Researcher: The target is an endoribonuclease L-PSP/chorismate mutase-like protein from leotiomyceta: MSKTVQTVDLSNTAGLYYGPATVSSGRVLHISGQPGNMKNGYVPDDYESQIHLCLFNLRKLIIATGANIEHIAKLNVYIVNYDVSNRKHAKPSNRFFSRHRPAQTLGPVPKLAVPSWLIKIDAAIAFPQP

The starting design is a 91-residue minibinder: MEEEEEDEDDEEEEEEDERLKREIRELLDEALQVPPEDEELEDLLEELMMFKVMLKDGGGLSPEERRELRKRIRKMIRKLKKVIEEKRKEE

Structure prediction before any mutation:
Amino acid sequence: MSKTVQTVDLSNTAGLYYGPATVSSGRVLHISGQPGNMKNGYVPDDYESQIHLCLFNLRKLIIATGANIEHIAKLNVYIVNYDVSNRKHAKPSNRFFSRHRPAQTLGPVPKLAVPSWLIKIDAAIAFPQP
Amino acid sequence: MEEEEEDEDDEEEEEEDERLKREIRELLDEALQVPPEDEELEDLLEELMMFKVMLKDGGGLSPEERRELRKRIRKMIRKLKKVIEEKRKEE
Repeated sequence: MSKTVQTVDLSNTAGLYYGPATVSSGRVLHISGQPGNMKNGYVPDDYESQIHLCLFNLRKLIIATGANIEHIAKLNVYIVNYDVSNRKHAKPSNRFFSRHRPAQTLGPVPKLAVPSWLIKIDAAIAFPQP
Repeated sequence: MEEEEEDEDDEEEEEEDERLKREIRELLDEALQVPPEDEELEDLLEELMMFKVMLKDGGGLSPEERRELRKRIRKMIRKLKKVIEEKRKEE
């Protein structure tokens, strides 16, 4: 059976936690940017904690709509004061996507809408065709 | 000079704290691959995350309160490891 979201496989992206492009069909769910907060609204002050929470929040929303991680076609990741020499988000992202390699844009930013937010992720999700 | 013993005790506590933080990070990384089927796992993950934050910052905790926090963290790590292992076996 064909995958709902098909990653384009290029040799120069082997081993990365994202793919260069994806092809998908069907209905599309667009997810607002998810911050790294706890249920009670608390936002930890460190990148590592916010990264984990952001991914957990994203997963919870995707599963609640009836989709799975493999249905993510595109991500946009915004990281405040991104440090290219210390990619704190890479290992958690690799674990989160497992073998799935969605298309991704990472945008370093000086700040987000709420000063305590260090990371925000939005996503486009493709549902299987009926 | 007479406080060398206190300095060694502080260093040992800091090493234990760093070890617990690393263990928590690894466990949270593992949990990213285990889809939650109920809210119990999600609640455990957030509780452990809050404990990690408290341990990292100290937040005005007394030495006794920090010792109790470490004890609770160790218990939570064992509990979460069991839950994650059980979820993987159900597949």

What does the site look like?

Modeller: Two binder helices cover a mostly helical patch around target His52, Leu55 and Phe56. Target Lys39, Arg59, Lys60, Lys91 and Arg95 supply positive charge, while Asp45, Asp46 and Glu48 form an acidic stretch. All structures and outcomes here are computed predictions, untested by experiment.

Researcher: Will the target be bound less tightly after Leu41→Phe + Asp43→Asn?

Modeller: No, about equally tightly, by prediction. Binder position 41 makes no steady contact either way, and Asn43 replaces a salt bridge to target Lys39 with a hydrogen bond, which may compensate. The start remains the running best.

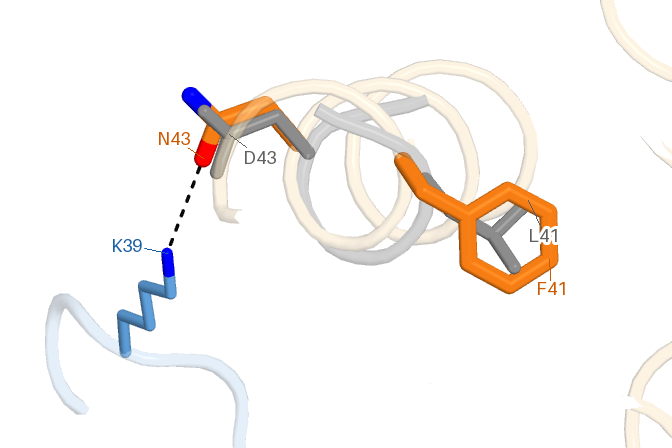
Asp43→Asn + Leu41→Phe with target Lys39, showing old side chains in gray, new ones in orange and target residues in blue. Only one of the repeated predictions is pictured each time, with dashes for its possible hydrogen bonds; the text follows the consensus of the predictions, so the two can differ.

Researcher: With Arg25→Thr + Asp29→Ser + Met50→Ala, would the complex be more or less stable?

Modeller: Far less stable in the prediction, with no reliable placement of the binder. The old side chains formed salt bridges to target Glu48 and Lys91 and packed against its Met38 and Tyr42. Shortening all three probably removes too much support.

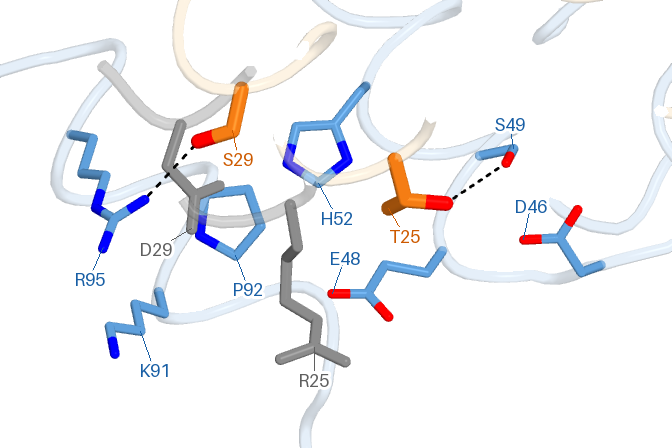
Asp29→Ser + Arg25→Thr with target Glu48, His52 and Lys91.

Researcher: Would it bind better or worse after Glu42→Tyr + Glu46→Arg?

Modeller: Much worse, as modelled, and the pose becomes uncertain. Binder Glu42 paired with target Lys60, and Glu46 hydrogen-bonded to the backbone of target Lys39. Removing two acids and adding a positive charge plausibly suits those lysines poorly.

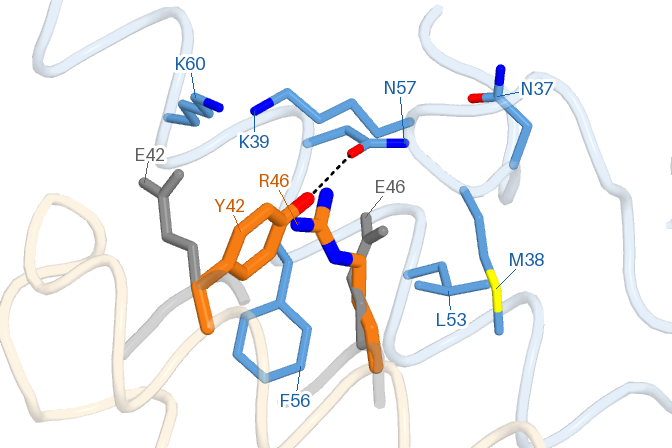
Glu46→Arg + Glu42→Tyr with target Met38, Lys39 and Lys60.

Researcher: Should Val34→Ile + Met49→Val + Met50→Gly be avoided?

Modeller: No, predicted binding improves, making this the running best. Ile34 keeps the loop's backbone hydrogen bond to target Arg59. Val49 still meets target Met38, Ser49 and Leu53 but leaves His52, while Gly50 only grazes Met38. Binder Glu42 gains a salt bridge to target Arg59. Methionine seems dispensable at both positions, though no single change can be credited.

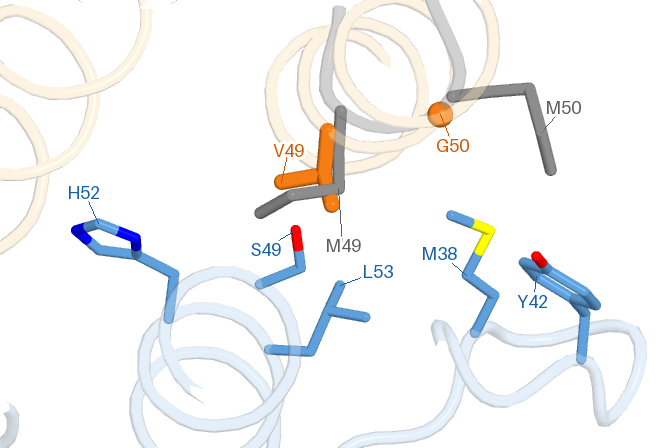
Met49→Val + Met50→Gly with target Met38, Tyr42, His52 and Leu53.

Researcher: Could Gly50→Ala + Lys52→Pro give a tighter hold?

Modeller: No, a far looser hold is expected. Ala50 touches as little as glycine did, but proline loses Lys52's salt bridge to target Glu48 and hydrogen bond to target Ser49. Lacking a backbone amide hydrogen, it may also distort the second helix.

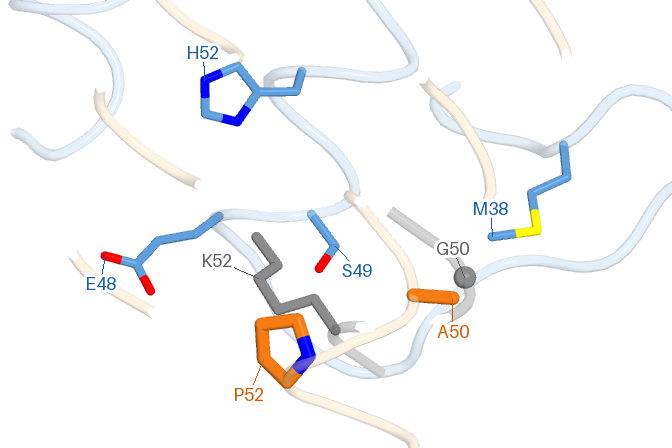
Lys52→Pro + Gly50→Ala with target Met38, Glu48 and Ser49.

Researcher: Does Glu30→Asn + Ala31→Val hurt or help?

Modeller: It hurts predicted binding. In the first helix, Asn30 gains a hydrogen bond to target Arg95 and Val31 reaches target Phe56. However, Ala31's backbone hydrogen bond to target Arg59 disappears, perhaps outweighing both gains.

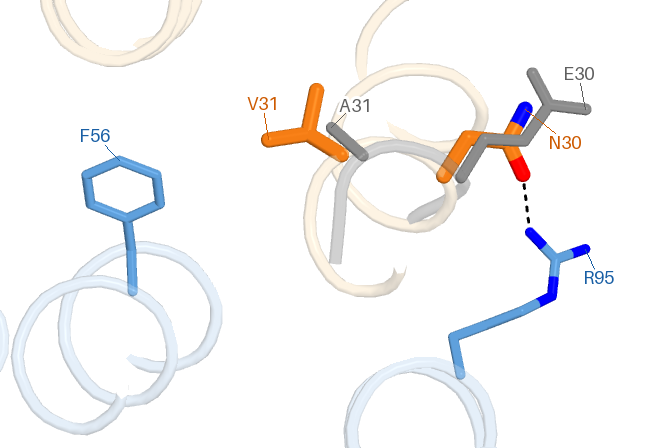
Ala31→Val + Glu30→Asn with target Phe56 and Arg95.

Researcher: Will the target be held less tightly after Gln33→Thr + Glu42→Gln + Asp57→Phe?

Modeller: Yes, less tightly, as computed. Thr33 still rests against target Arg95, and Phe57 hardly reaches target Asp45. Gln42 trades the salt bridge with target Arg59 for contacts with its Phe56 and Asn57. Losing charge beside this basic patch may be the cost.

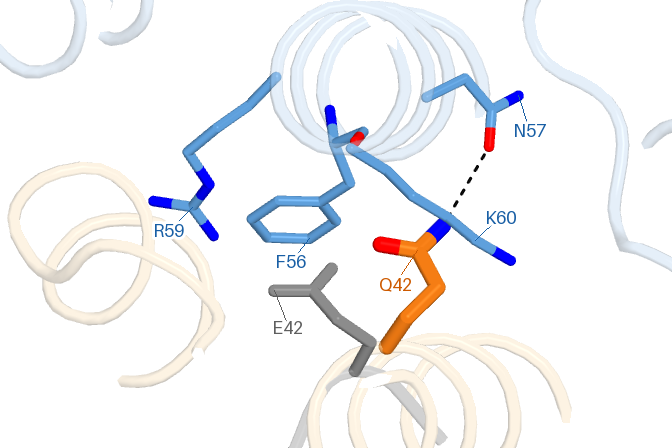
Glu42→Gln with target Phe56, Asn57, Arg59 and Lys60.

Researcher: Would Arg25→Glu + Asp29→Glu + Asp43→His make the complex more or less stable?

Modeller: Much less stable, by prediction. Glu29 pairs with target Lys91, but binder positions 25 and 43 lose their salt bridges to target Glu48 and Lys39. Glu25 probably also repels the acid that arginine attracted.

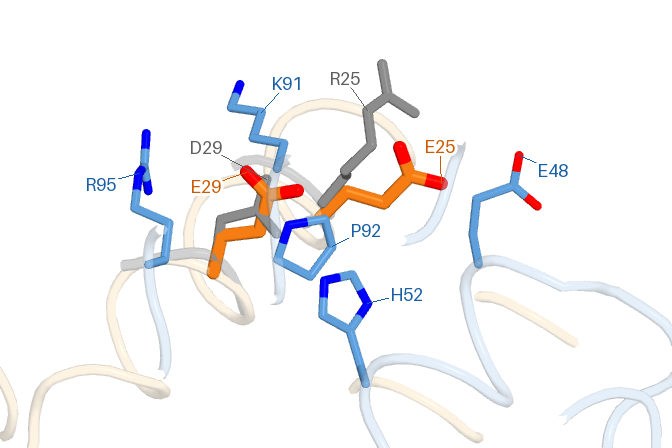
Asp29→Glu + Arg25→Glu with target Glu48, His52 and Lys91.

Researcher: Is binding better or worse after Leu32→His + Gln33→Trp?

Modeller: Far worse in the model, which finds no dependable pose. Leu32 nestled among target His52, Leu55, Phe56, Pro92 and Phe96, while Gln33 lay against target Arg95. Polar histidine likely fits that largely hydrophobic pocket badly, though tryptophan's bulk could contribute.

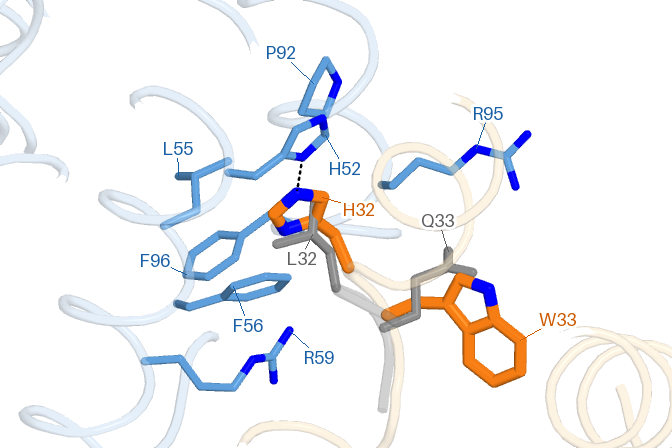
Leu32→His + Gln33→Trp with target Leu55, Phe56, Arg95 and Phe96.

Researcher: Should Leu28→Tyr + Asp29→Leu be avoided?

Modeller: Yes, predicted binding drops sharply, leaving the binder's position unresolved. Leu28 packed against target His52 and Phe56, and Asp29 hydrogen-bonded to that histidine. Tyrosine may crowd the site, and leucine's side chain cannot make that bond.

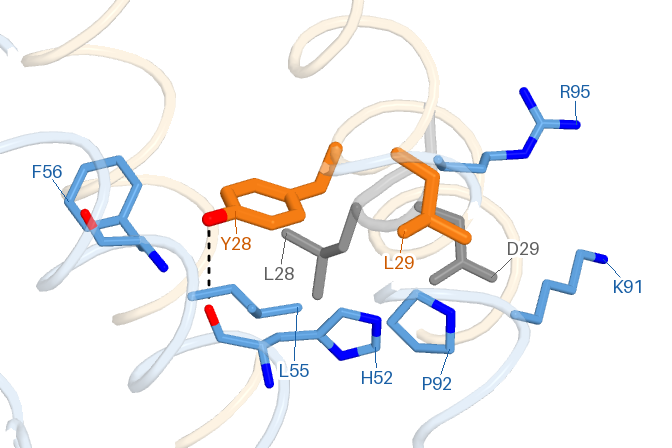
Asp29→Leu + Leu28→Tyr with target His52, Phe56 and Lys91.

Researcher: Could Leu45→Ile + Asp57→Lys tighten the hold?

Modeller: No, the modelled hold stays similar, so neither change is kept. Ile45 covers target Phe56 as leucine did. Lys57 removes a like charge near target Asp45 but finds no steady partner.

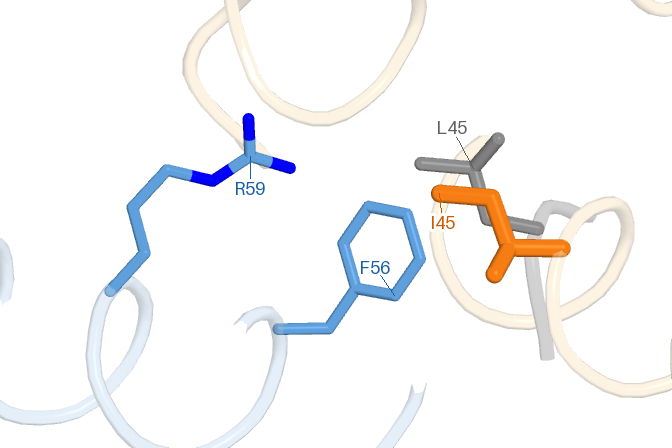
Leu45→Ile with target Phe56 and Arg59.

Researcher: Does Pro36→Glu + Glu42→Asp hurt or help?

Modeller: Neither, by prediction, and the running best stands. Glu36 largely gives up proline's packing against target Arg59 and Ile63. Asp42 pairs with target Lys39 and Lys60 instead of Arg59, suggesting that either acid can find partners here.

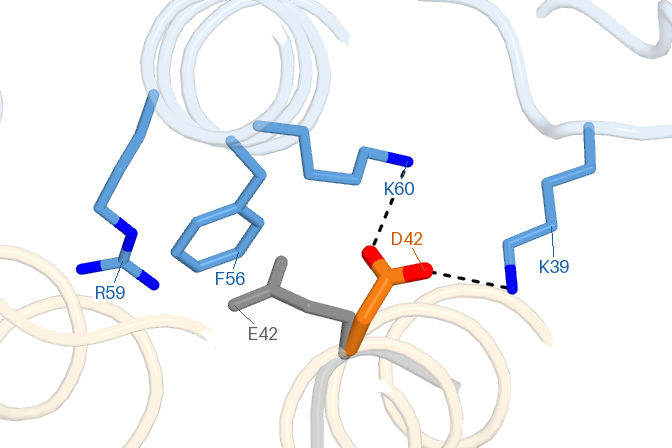
Glu42→Asp with target Lys39, Arg59 and Lys60.

Researcher: Will the target be bound less tightly after Pro36→Ser + Glu37→Phe?

Modeller: No, more tightly in the prediction, and this becomes the running best. Ser36 also surrenders most of proline's packing, but where Glu37 had no lasting contact, Phe37 lies against target Phe56, Arg59 and Lys60. The ring plausibly extends the hydrophobic interface into the binder's loop. Binder Glu42 switches its salt bridge to target Lys60.

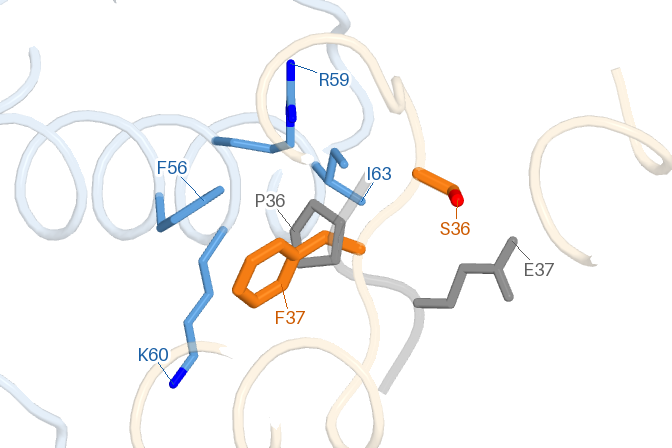
Glu37→Phe + Pro36→Ser with target Phe56, Arg59, Lys60 and Ile63, the old binder laid onto the new pose.

Researcher: With Gln33→Glu + Leu45→Ile, would the complex be more or less stable?

Modeller: More stable, as computed, so both changes join the running best. Glu33 keeps the packing against target Arg95 and adds a salt bridge, while Ile45 stays on target Phe56. The new charge pair is the likelier cause, since Ile45 appeared earlier in a neutral variant, but neither change is isolated.

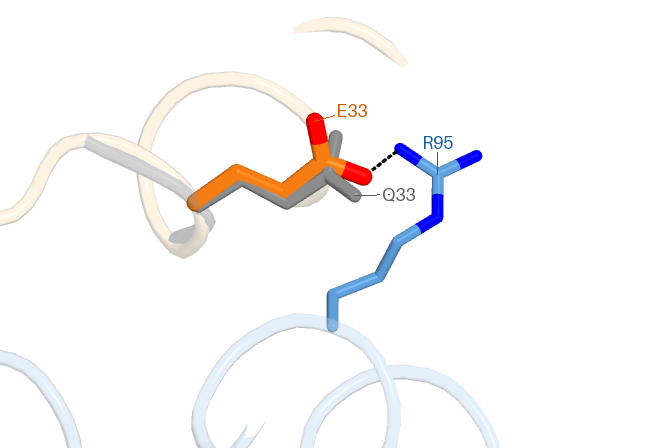
Gln33→Glu with target Arg95.

Researcher: Would it bind better or worse after Asp29→Leu + Glu30→Asp?

Modeller: Worse, according to the prediction. Asp30 forms a salt bridge with target Arg95, which Glu30 only brushed. Leu29 packs against target His52, Lys91, Pro92 and Arg95, but loses aspartate's hydrogen bond to the histidine, which may matter more.

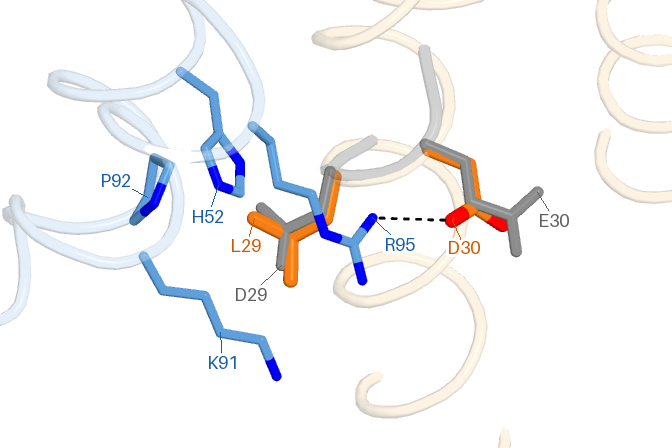
Asp29→Leu + Glu30→Asp with target His52, Lys91, Pro92 and Arg95.

Researcher: Should Asp29→Leu + Asp57→Lys be avoided?

Modeller: Yes, binding is expected to drop. Lys57 pairs with target Asp45, but binder Lys56 loses that same partner. Leu29 again lacks the hydrogen bond to target His52. Every variant containing Leu29 fares worse, which implicates it, although it never appears alone.

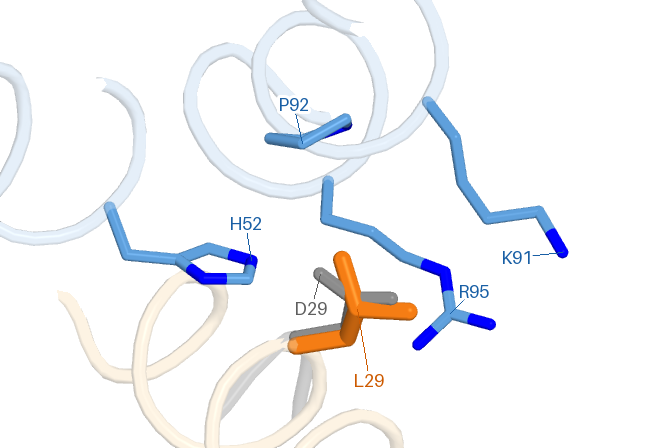
Asp29→Leu with target His52, Lys91, Pro92 and Arg95.

Researcher: Which design is best overall?

Modeller: The one carrying Gln33→Glu + Val34→Ile + Pro36→Ser + Glu37→Phe + Leu45→Ile + Met49→Val + Met50→Gly. Its interface is confidently modelled, and it is predicted to bind far better than the start: MEEEEEDEDDEEEEEEDERLKREIRELLDEALEIPSFDEELEDLIEELVGFKVMLKDGGGLSPEERRELRKRIRKMIRKLKKVIEEKRKEE

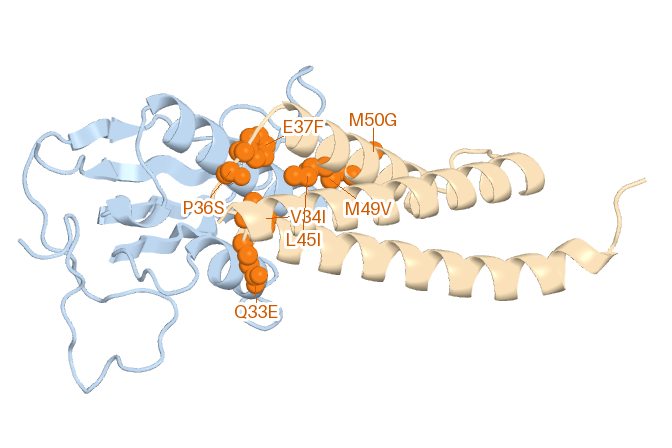
The final complex, with the target pale blue, the binder pale orange and side chains that differ from the start as orange spheres.

Researcher: What does this target want from a binder?

Modeller: The predictions favor a hydrophobic centre: binder Leu32 in the pocket by target Leu55 and Phe96, Leu28 against target His52, and Ala31, Phe37 and Ile45 around target Phe56. Smaller residues suffice at binder positions 49 and 50.

Around that centre, they favor complementary charges. Binder acids at 33, 42 and 43 meet target Arg95, Lys60 and Lys39, while binder Arg25, Lys52 and Lys56 face target Glu48 and Asp45. Binder Asp29 and Glu46 hydrogen-bond to target His52 and the Lys39 backbone, and the binder's own backbone engages target Arg59.

The cautions are inferred from combined changes: avoid reversing those charges, putting a polar residue at 32, placing proline in the second helix, or trading the hydrogen bond at 29 for extra packing.